Tuning a minibinder against a DUF5615 protein

The target, a DUF5615 domain-containing protein from Halobacteria: MQILADTNVPDEYVSALRGDGHTVVYSRDITQLGPEASDAAITEYAESEGYAILSTDVSDFSERDATVPILVAPQDMSGGDVRAAVARLAALPFDPAETEPIWLTGL

The starting minibinder, 78 residues long: SSDSSVLIKLYKLAVEKVKSDSAVERREAIREMSELLKENPGIASKWVEKYKAAAEKADPEMRRIFNVLISLFEEFAQ

A model of the two together, with the target as the first chain:
């Protein structure tokens, strides 16, 4: 899975997901975006390049009509929990691309 | 798909049915899943065969979760 991580996503989550073979990039490291890009700019870039968005706070992206998955991992999850939740989400028999954010808790 | 929010809710309830140590919580999970399927007619018939195919490829834990969903989908697809 291609995953665009919001600035506040813990390094532990990114490392765990990369360890499972996902392509994970921070939005701050994207030349077209940088560290101060708006949520709208991040969403537009993710849609154009086919990234799921990873955030730690649902309010950052909750009002977006995105065509890519918006994944919410609260900061009290471990990197192992985030990795396992994403793996389980990928095993589901439907495309999770929707306008409603998907909480990784309880997966 | 436009169904994905309902399907994510159904999945999380199926996890609770499989993993909860509380008989009350397991019963409530089934009741809530049934209510979701009633409120969203057509989901059961649309997704049951896809979940059966996924269950054949799933590890044992995921297969148990998918089987909870398949059983309810079969009930509501009729």
């Amino acid at each position: 899975m291609q995953i665009l991580a919001d600035t506040n996503v813990p390094d532990e989550y990114v490392s765990a997901l990369r360890g499972d073979g996902h392509t994970v990039v921070y939005s701050r490291d994207i030349t077209q975006l940088g560290p101060e890009a708006s949520d709208a700019a991040i969403t537009e870039y993710a849609e154009s390049e086919g990234y799921a968005i990873l955030s730690t706070d649902v309010s950052d992206f909750s009002e977006r009509d995105a065509t890519v998955p918006i994944l919410v991992a609260p900061q009290d999850m471990s990197g192992g929990d985030v990795r396992a939740a994403v793996a389980r989400l990928a095993a589901l028999p439907f495309d999770p691309a929707e306008t409603e954010p998907i909480w990784l808790t309880g997966l | 798909s436009s169904d994905s929010s309902v399907l994510i809710k159904l999945y999380k309830l199926a996890v609770e049915k499989v993993k909860s140590d509380s008989a009350v919580e397991r019963r409530e999970a089934i009741r809530e899943m049934s209510e979701l399927l009633k409120e969203n007619p057509g989901i059961a018939s649309k997704w049951v065969e896809k979940y059966k195919a996924a269950a054949e490829k799933a590890d044992p834990e995921m297969r148990r979760i998918f089987n909870v969903l398949i059983s309810l989908f079969e009930e509501f697809a009729q």

The site lay at the target's C-terminal end, where a helix bearing R88 gave way to a long loop. That loop offered hydrophobic side chains (L92, P93, F94, I102, L107), acidic ones (D95, E98, E100) and exposed backbone. Below, residues numbered above 78 are the target's, and the rest are the binder's.

All structures and binding outcomes here were computed, not measured. Each step changed the baseline, the best design so far, and its swaps were kept only where noted.

1. L7R/E61D/M62Q changed a leucine touching target F94 and two helix 4 residues that met R88, E61 through a salt bridge. Relative to the baseline, this made a far poorer predicted binder, with no reliable docked arrangement. Putting arginine against an aromatic ring may have hurt, but the blame could not be apportioned.

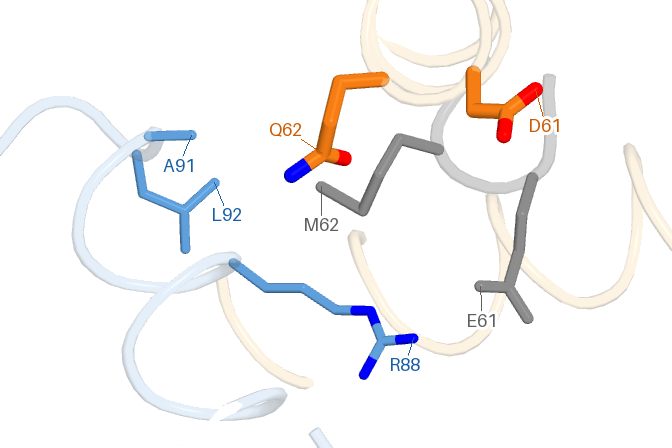
M62Q and E61D near target R88, A91 and L92, with old side chains gray, new ones orange and target residues blue. These views use one predicted model apiece and draw its polar contacts as dashes; the text counts only contacts that most of the models share.

2. E61D alone shortened the acid paired with target R88. Introducing it brought no real shift in predicted binding. D61 made no lasting contact, so the salt bridge appeared dispensable.

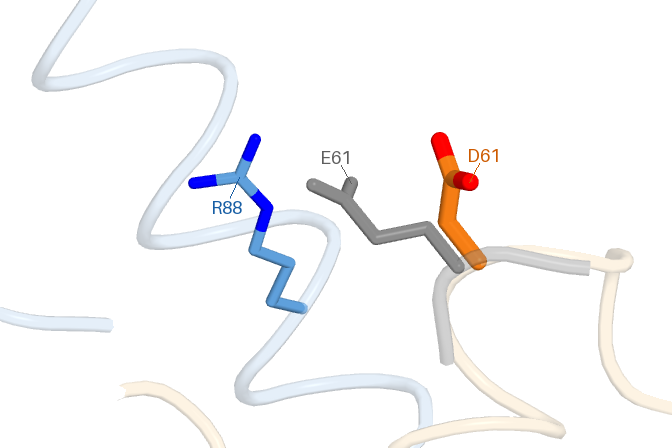
E61D beside target R88.

3. K50W replaced a helix 3 lysine that only grazed target P93. In terms of predicted binding, it was a move backward. The tryptophan lay against L92 and P93, while binder A54 lost its hold on P93, suggesting that the big ring displaced an existing fit.

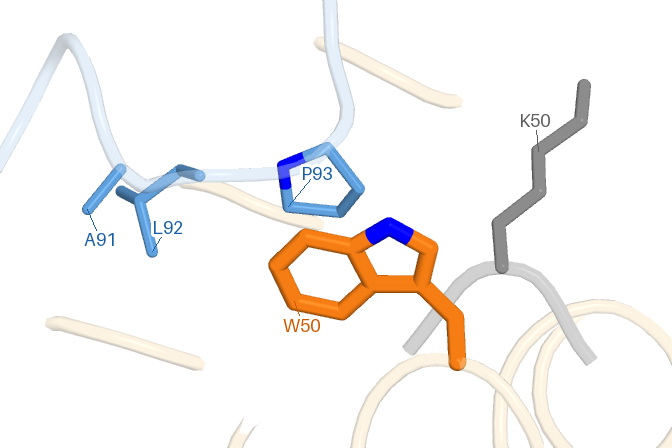
K50W with target A91, L92 and P93.

4. K19W removed a helix 1 lysine that sat close to target R88, another positive charge. What it produced was tighter predicted binding, and it joined the baseline. W19 had no lasting contact, but W47 now reached P93 and Y51 hydrogen-bonded to that proline's backbone, while I8 left F94. Relief of charge repulsion was a plausible cause.

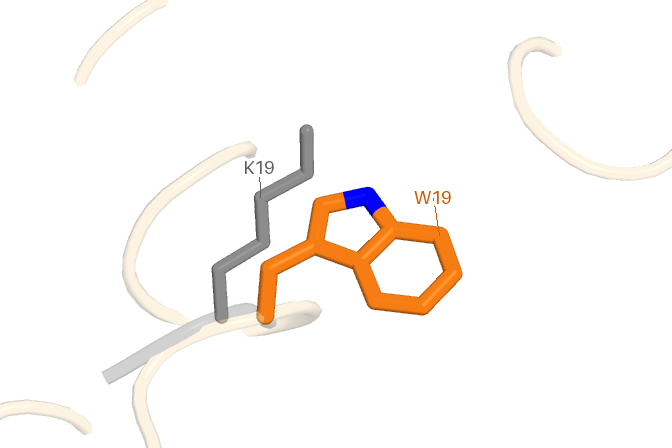
K19W, with no target residue near enough to draw.

5. S4H swapped a helix 1 serine that touched target F94 and T99 and hydrogen-bonded to the D95 backbone. Predicted affinity was compromised. Histidine met F94, E98 and T99 without that bond. I8 traded I102 for F94, and the newly gained P93 contacts vanished, so the ring may have nudged the binder out of position.

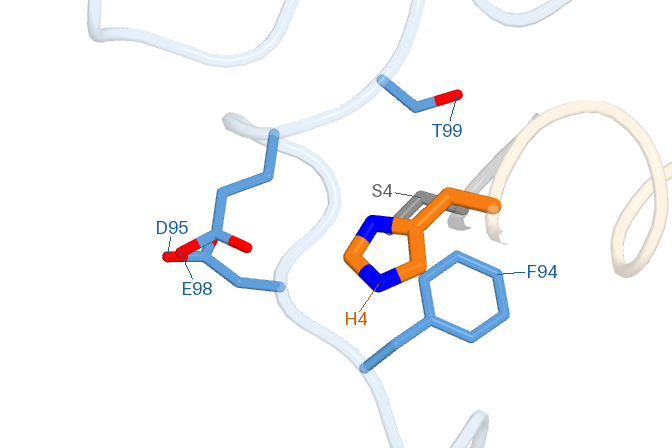
S4H among target F94, D95, E98 and T99.

6. S5D/Y51F/E61D altered a serine hydrogen-bonded to target E100, a tyrosine that touched L92 and P93 and bonded to the P93 backbone, and a now idle glutamate. The result was a better predicted binder than the baseline, and all three swaps stayed. D5 lay against T99 and E100, bonding to the E100 backbone despite their like charges. F51 covered P93 and F94, and I8 regained F94. Since E61D had been neutral alone, the other two were the likelier contributors.

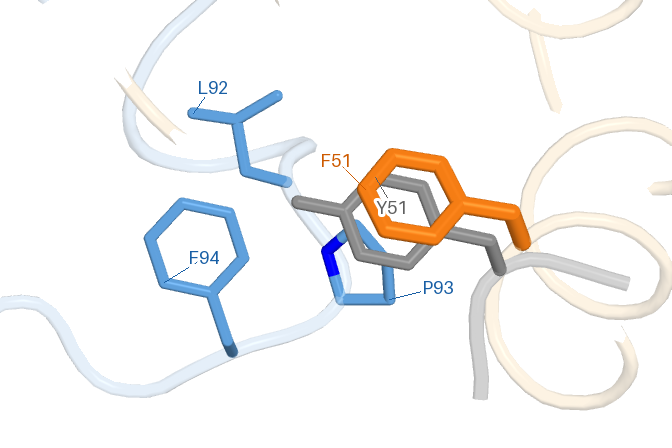
Y51F with target L92, P93 and F94.

7. D5Y/W47F/F51R changed the aspartate at target T99 and E100, along with two helix 3 aromatics, W47 on F94 and F51 on P93 and F94. Introducing these brought a steep decline in predicted binding, and no trustworthy complex emerged. A charge and a smaller ring may together have spoiled the hydrophobic patch, though D5Y could also have mattered.

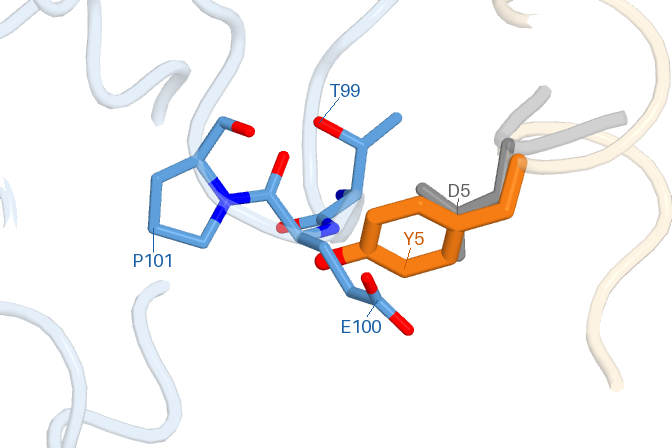
D5Y, overlaid on the earlier design's pose, near target T99, E100 and P101.

8. M62E put an acid in place of the methionine resting against target R88. For predicted binding, it was a large setback. Despite the opposite charges, E62 only brushed R88, which now met binder Y11. Methionine's packing was apparently lost without a salt bridge to repay it.

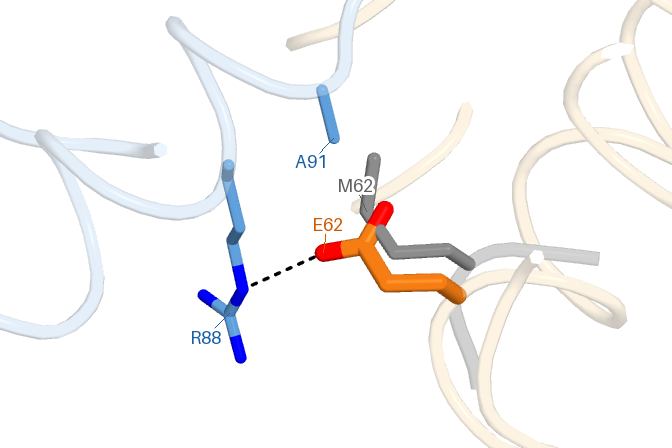
M62E near target R88 and A91.

9. S4N/D5Q/L7F reworked helix 1, where S4 and L7 touched target F94 and D5 touched T99 and E100. What came out was much weaker predicted binding. N4 and Q5 preserved the bonds to the D95 and E100 backbone, but F7 lost contact, F51 left F94 and A54 left P93. The loss of hydrophobic packing seemed to outweigh the surviving hydrogen bonds.

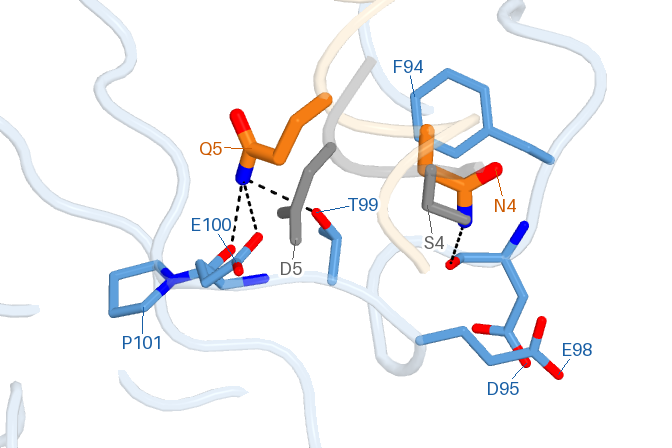
D5Q and S4N with target F94, D95 and E98 through P101.

10. E49D shortened a helix 3 acid that had no regular contact with the target. Predicted affinity was essentially unaltered. D49 stayed out of the interface too, which probably explained the indifference.

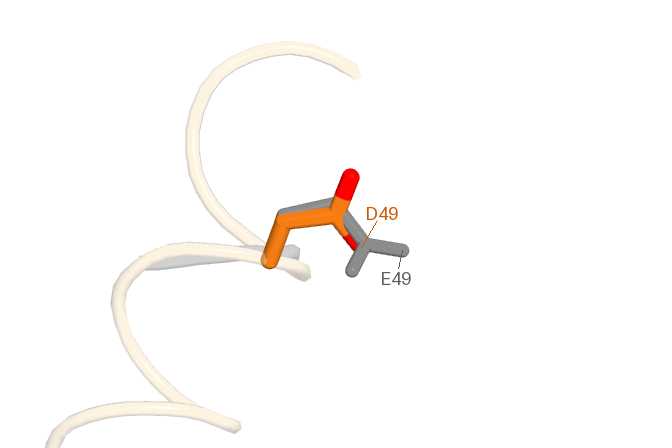
E49D, with no target residue within drawing range.

11. S4E replaced the serine that touched target F94 and bonded to the D95 backbone. Compared with the baseline, it gave a roughly equivalent predicted binder. E4 lay against F94 and E98 without the hydrogen bond, so losing that bond alone was unlikely to explain histidine's earlier cost.

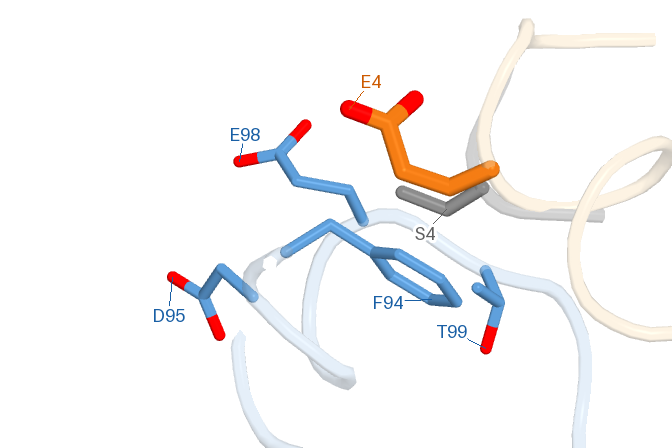
S4E among target F94, D95, E98 and T99.

12. S1Q/V15I/F51Y changed a terminal serine then free of the target, a valine skimming G106 and L107, and the phenylalanine on P93 and F94. Making these swaps lowered predicted binding. Q1 remained free, I15 settled against L107, and Y51 exchanged F94 for L92 and a bond to the P93 backbone. S2 also gained a bond to the E98 backbone, while K12 left G106. These contacts did not readily explain the decline.

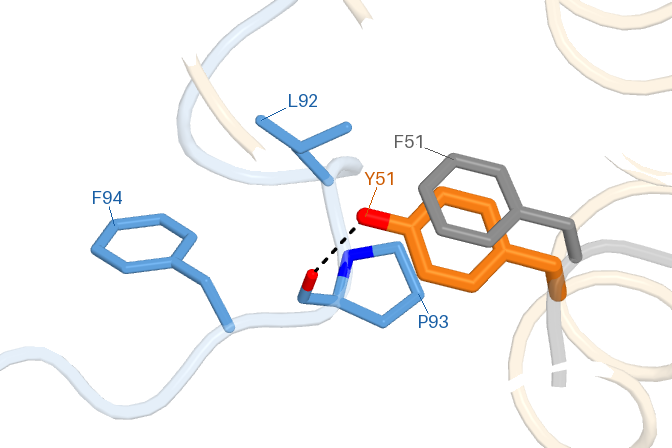
F51Y with target L92, P93 and F94.

13. A54L enlarged a helix 3 alanine sitting against target P93. In terms of modelled binding, it fell far behind the baseline. Leucine still touched P93, and W47 joined it, but F51 lost F94. The extra bulk probably kept the helix from sitting closely on the loop.

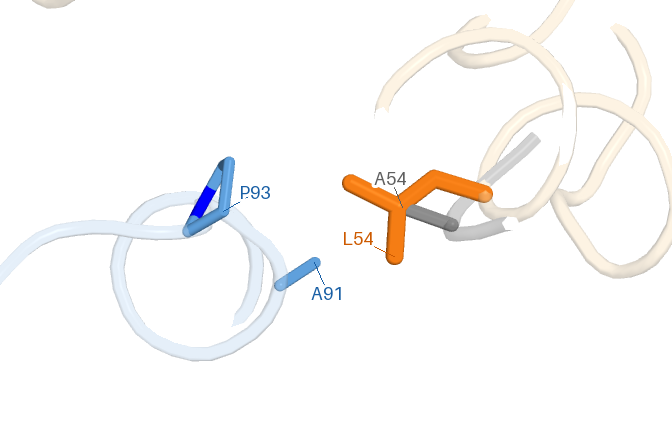
A54L near target A91 and P93.

14. K50F exchanged the lysine at the edge of target P93 for phenylalanine. What it yielded was far weaker predicted binding. F50 and W47 both met P93, but D5 lost T99, and L7 and I8 lost F94. As with tryptophan here, a ring seemed to buy local contact at the expense of the wider fit.

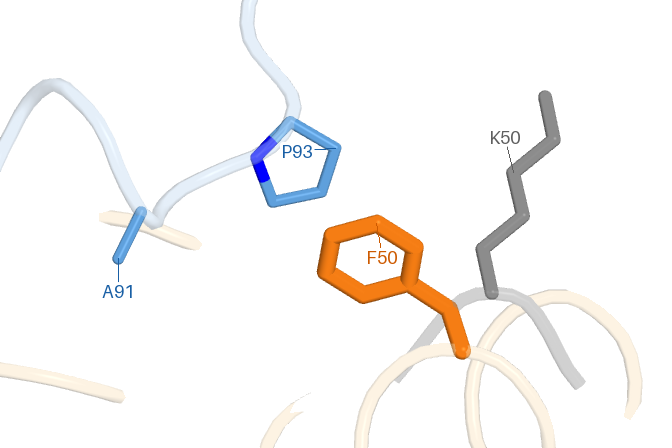
K50F near target A91 and P93.

15. Y11Q replaced a helix 1 tyrosine that lay against target L92 and L107 and hydrogen-bonded to the L107 backbone. Predicted affinity was severely compromised, leaving no dependable binding geometry. A polar amide was presumably a poor partner for two leucines.

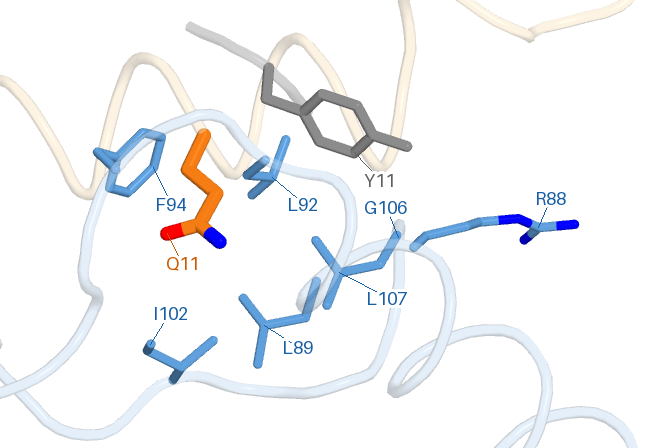
Y11Q, overlaid on the earlier design's pose, with target residues including L92, F94, I102 and L107.

16. K12Y/F51V/A54W changed both F51 and A54 at target P93, plus a lysine that bonded to the W103 and T105 backbone and touched G106 and L107. Against the baseline, this was a far poorer predicted binder, and its placement was uncertain. Crowding at position 54 would fit the A54L result, though any of the swaps could have contributed.

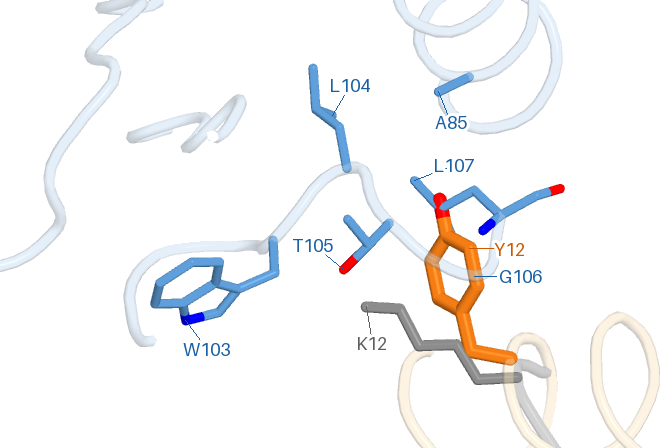
K12Y, overlaid on the earlier design's pose, near target A85 and W103 through L107.

17. Y11W/K12H/W47M altered the tyrosine at target L92 and L107, the lysine bonded to W103 and T105, and the tryptophan on F94. Introducing them left predicted binding about the same. W11 and M47 kept those hydrophobic partners, while H12 bonded to the G106 backbone instead. M62 also reached A91, and F66 reached P93. Preserving each position's chemical role seemed to be enough.

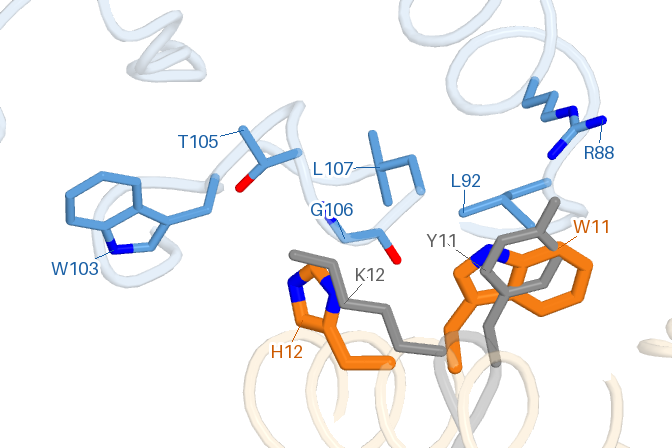
K12H and Y11W with target R88, L92, W103, T105, G106 and L107.

18. D3E/Y11L/M62E changed an aspartate with no lasting target contact, the tyrosine at L92 and L107, and the methionine on R88. In terms of predicted binding, this improved on the baseline, and all three swaps were kept. E3 stayed free, L11 touched both leucines, and V15 reached L107. E62 now lay against A87, R88 and A91 and formed a salt bridge with R88. Because M62E alone had been so costly, context evidently mattered. Perhaps the smaller L11 left R88 free to pair with the glutamate, though no variant isolated that effect.

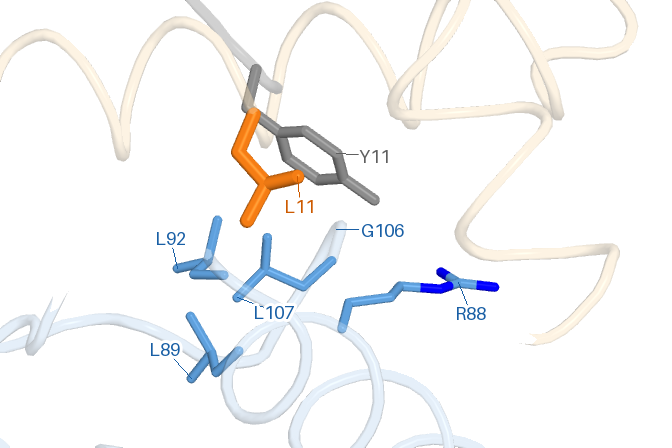
Y11L with target R88, L89, L92, G106 and L107.

The best design came from step 18. It carried D3E/S5D/Y11L/K19W/Y51F/E61D/M62E and was predicted to bind far better than the start, with a confidently modelled interface.

Its sequence: SSESDVLIKLLKLAVEKVWSDSAVERREAIREMSELLKENPGIASKWVEKFKAAAEKADPDERRIFNVLISLFEEFAQ

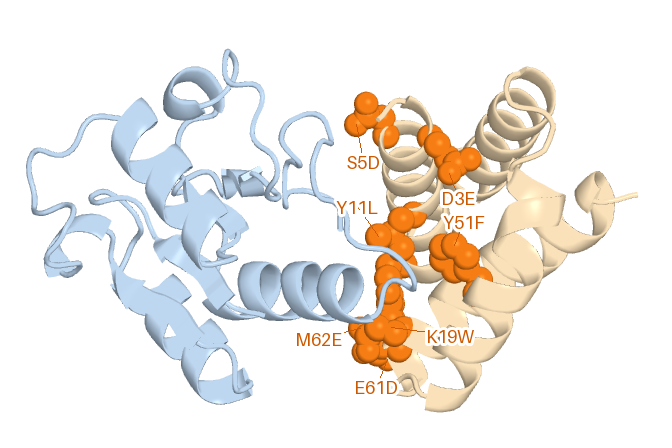
The whole final complex, with the target pale blue, the binder pale orange and side chains that differ from the start as orange spheres.

For this target, the predictions favored a close hydrophobic fit along the loop. Binder L7, I8 and W47 surrounded F94, while F51 and F66 covered L92, and F51 and a small A54 sat against P93. Position 11 needed a nonpolar surface for L92 and L107, which tyrosine supplied, as did leucine or tryptophan alongside other swaps.

Around that core, the favored designs used polar side chains to reach target backbone, D5 at E100 and K12 at W103 and T105, and accepted serine or glutamate at position 4. Near R88, they did better without lysine at 19, and took methionine at 62, or glutamate in the company of D3E/Y11L. The predictions argued against aromatic rings at 50, bulk at 54, histidine at 4 and glutamine at 11. Arginine at 7 or 51 also looked unfavorable, although each was tried only with other swaps.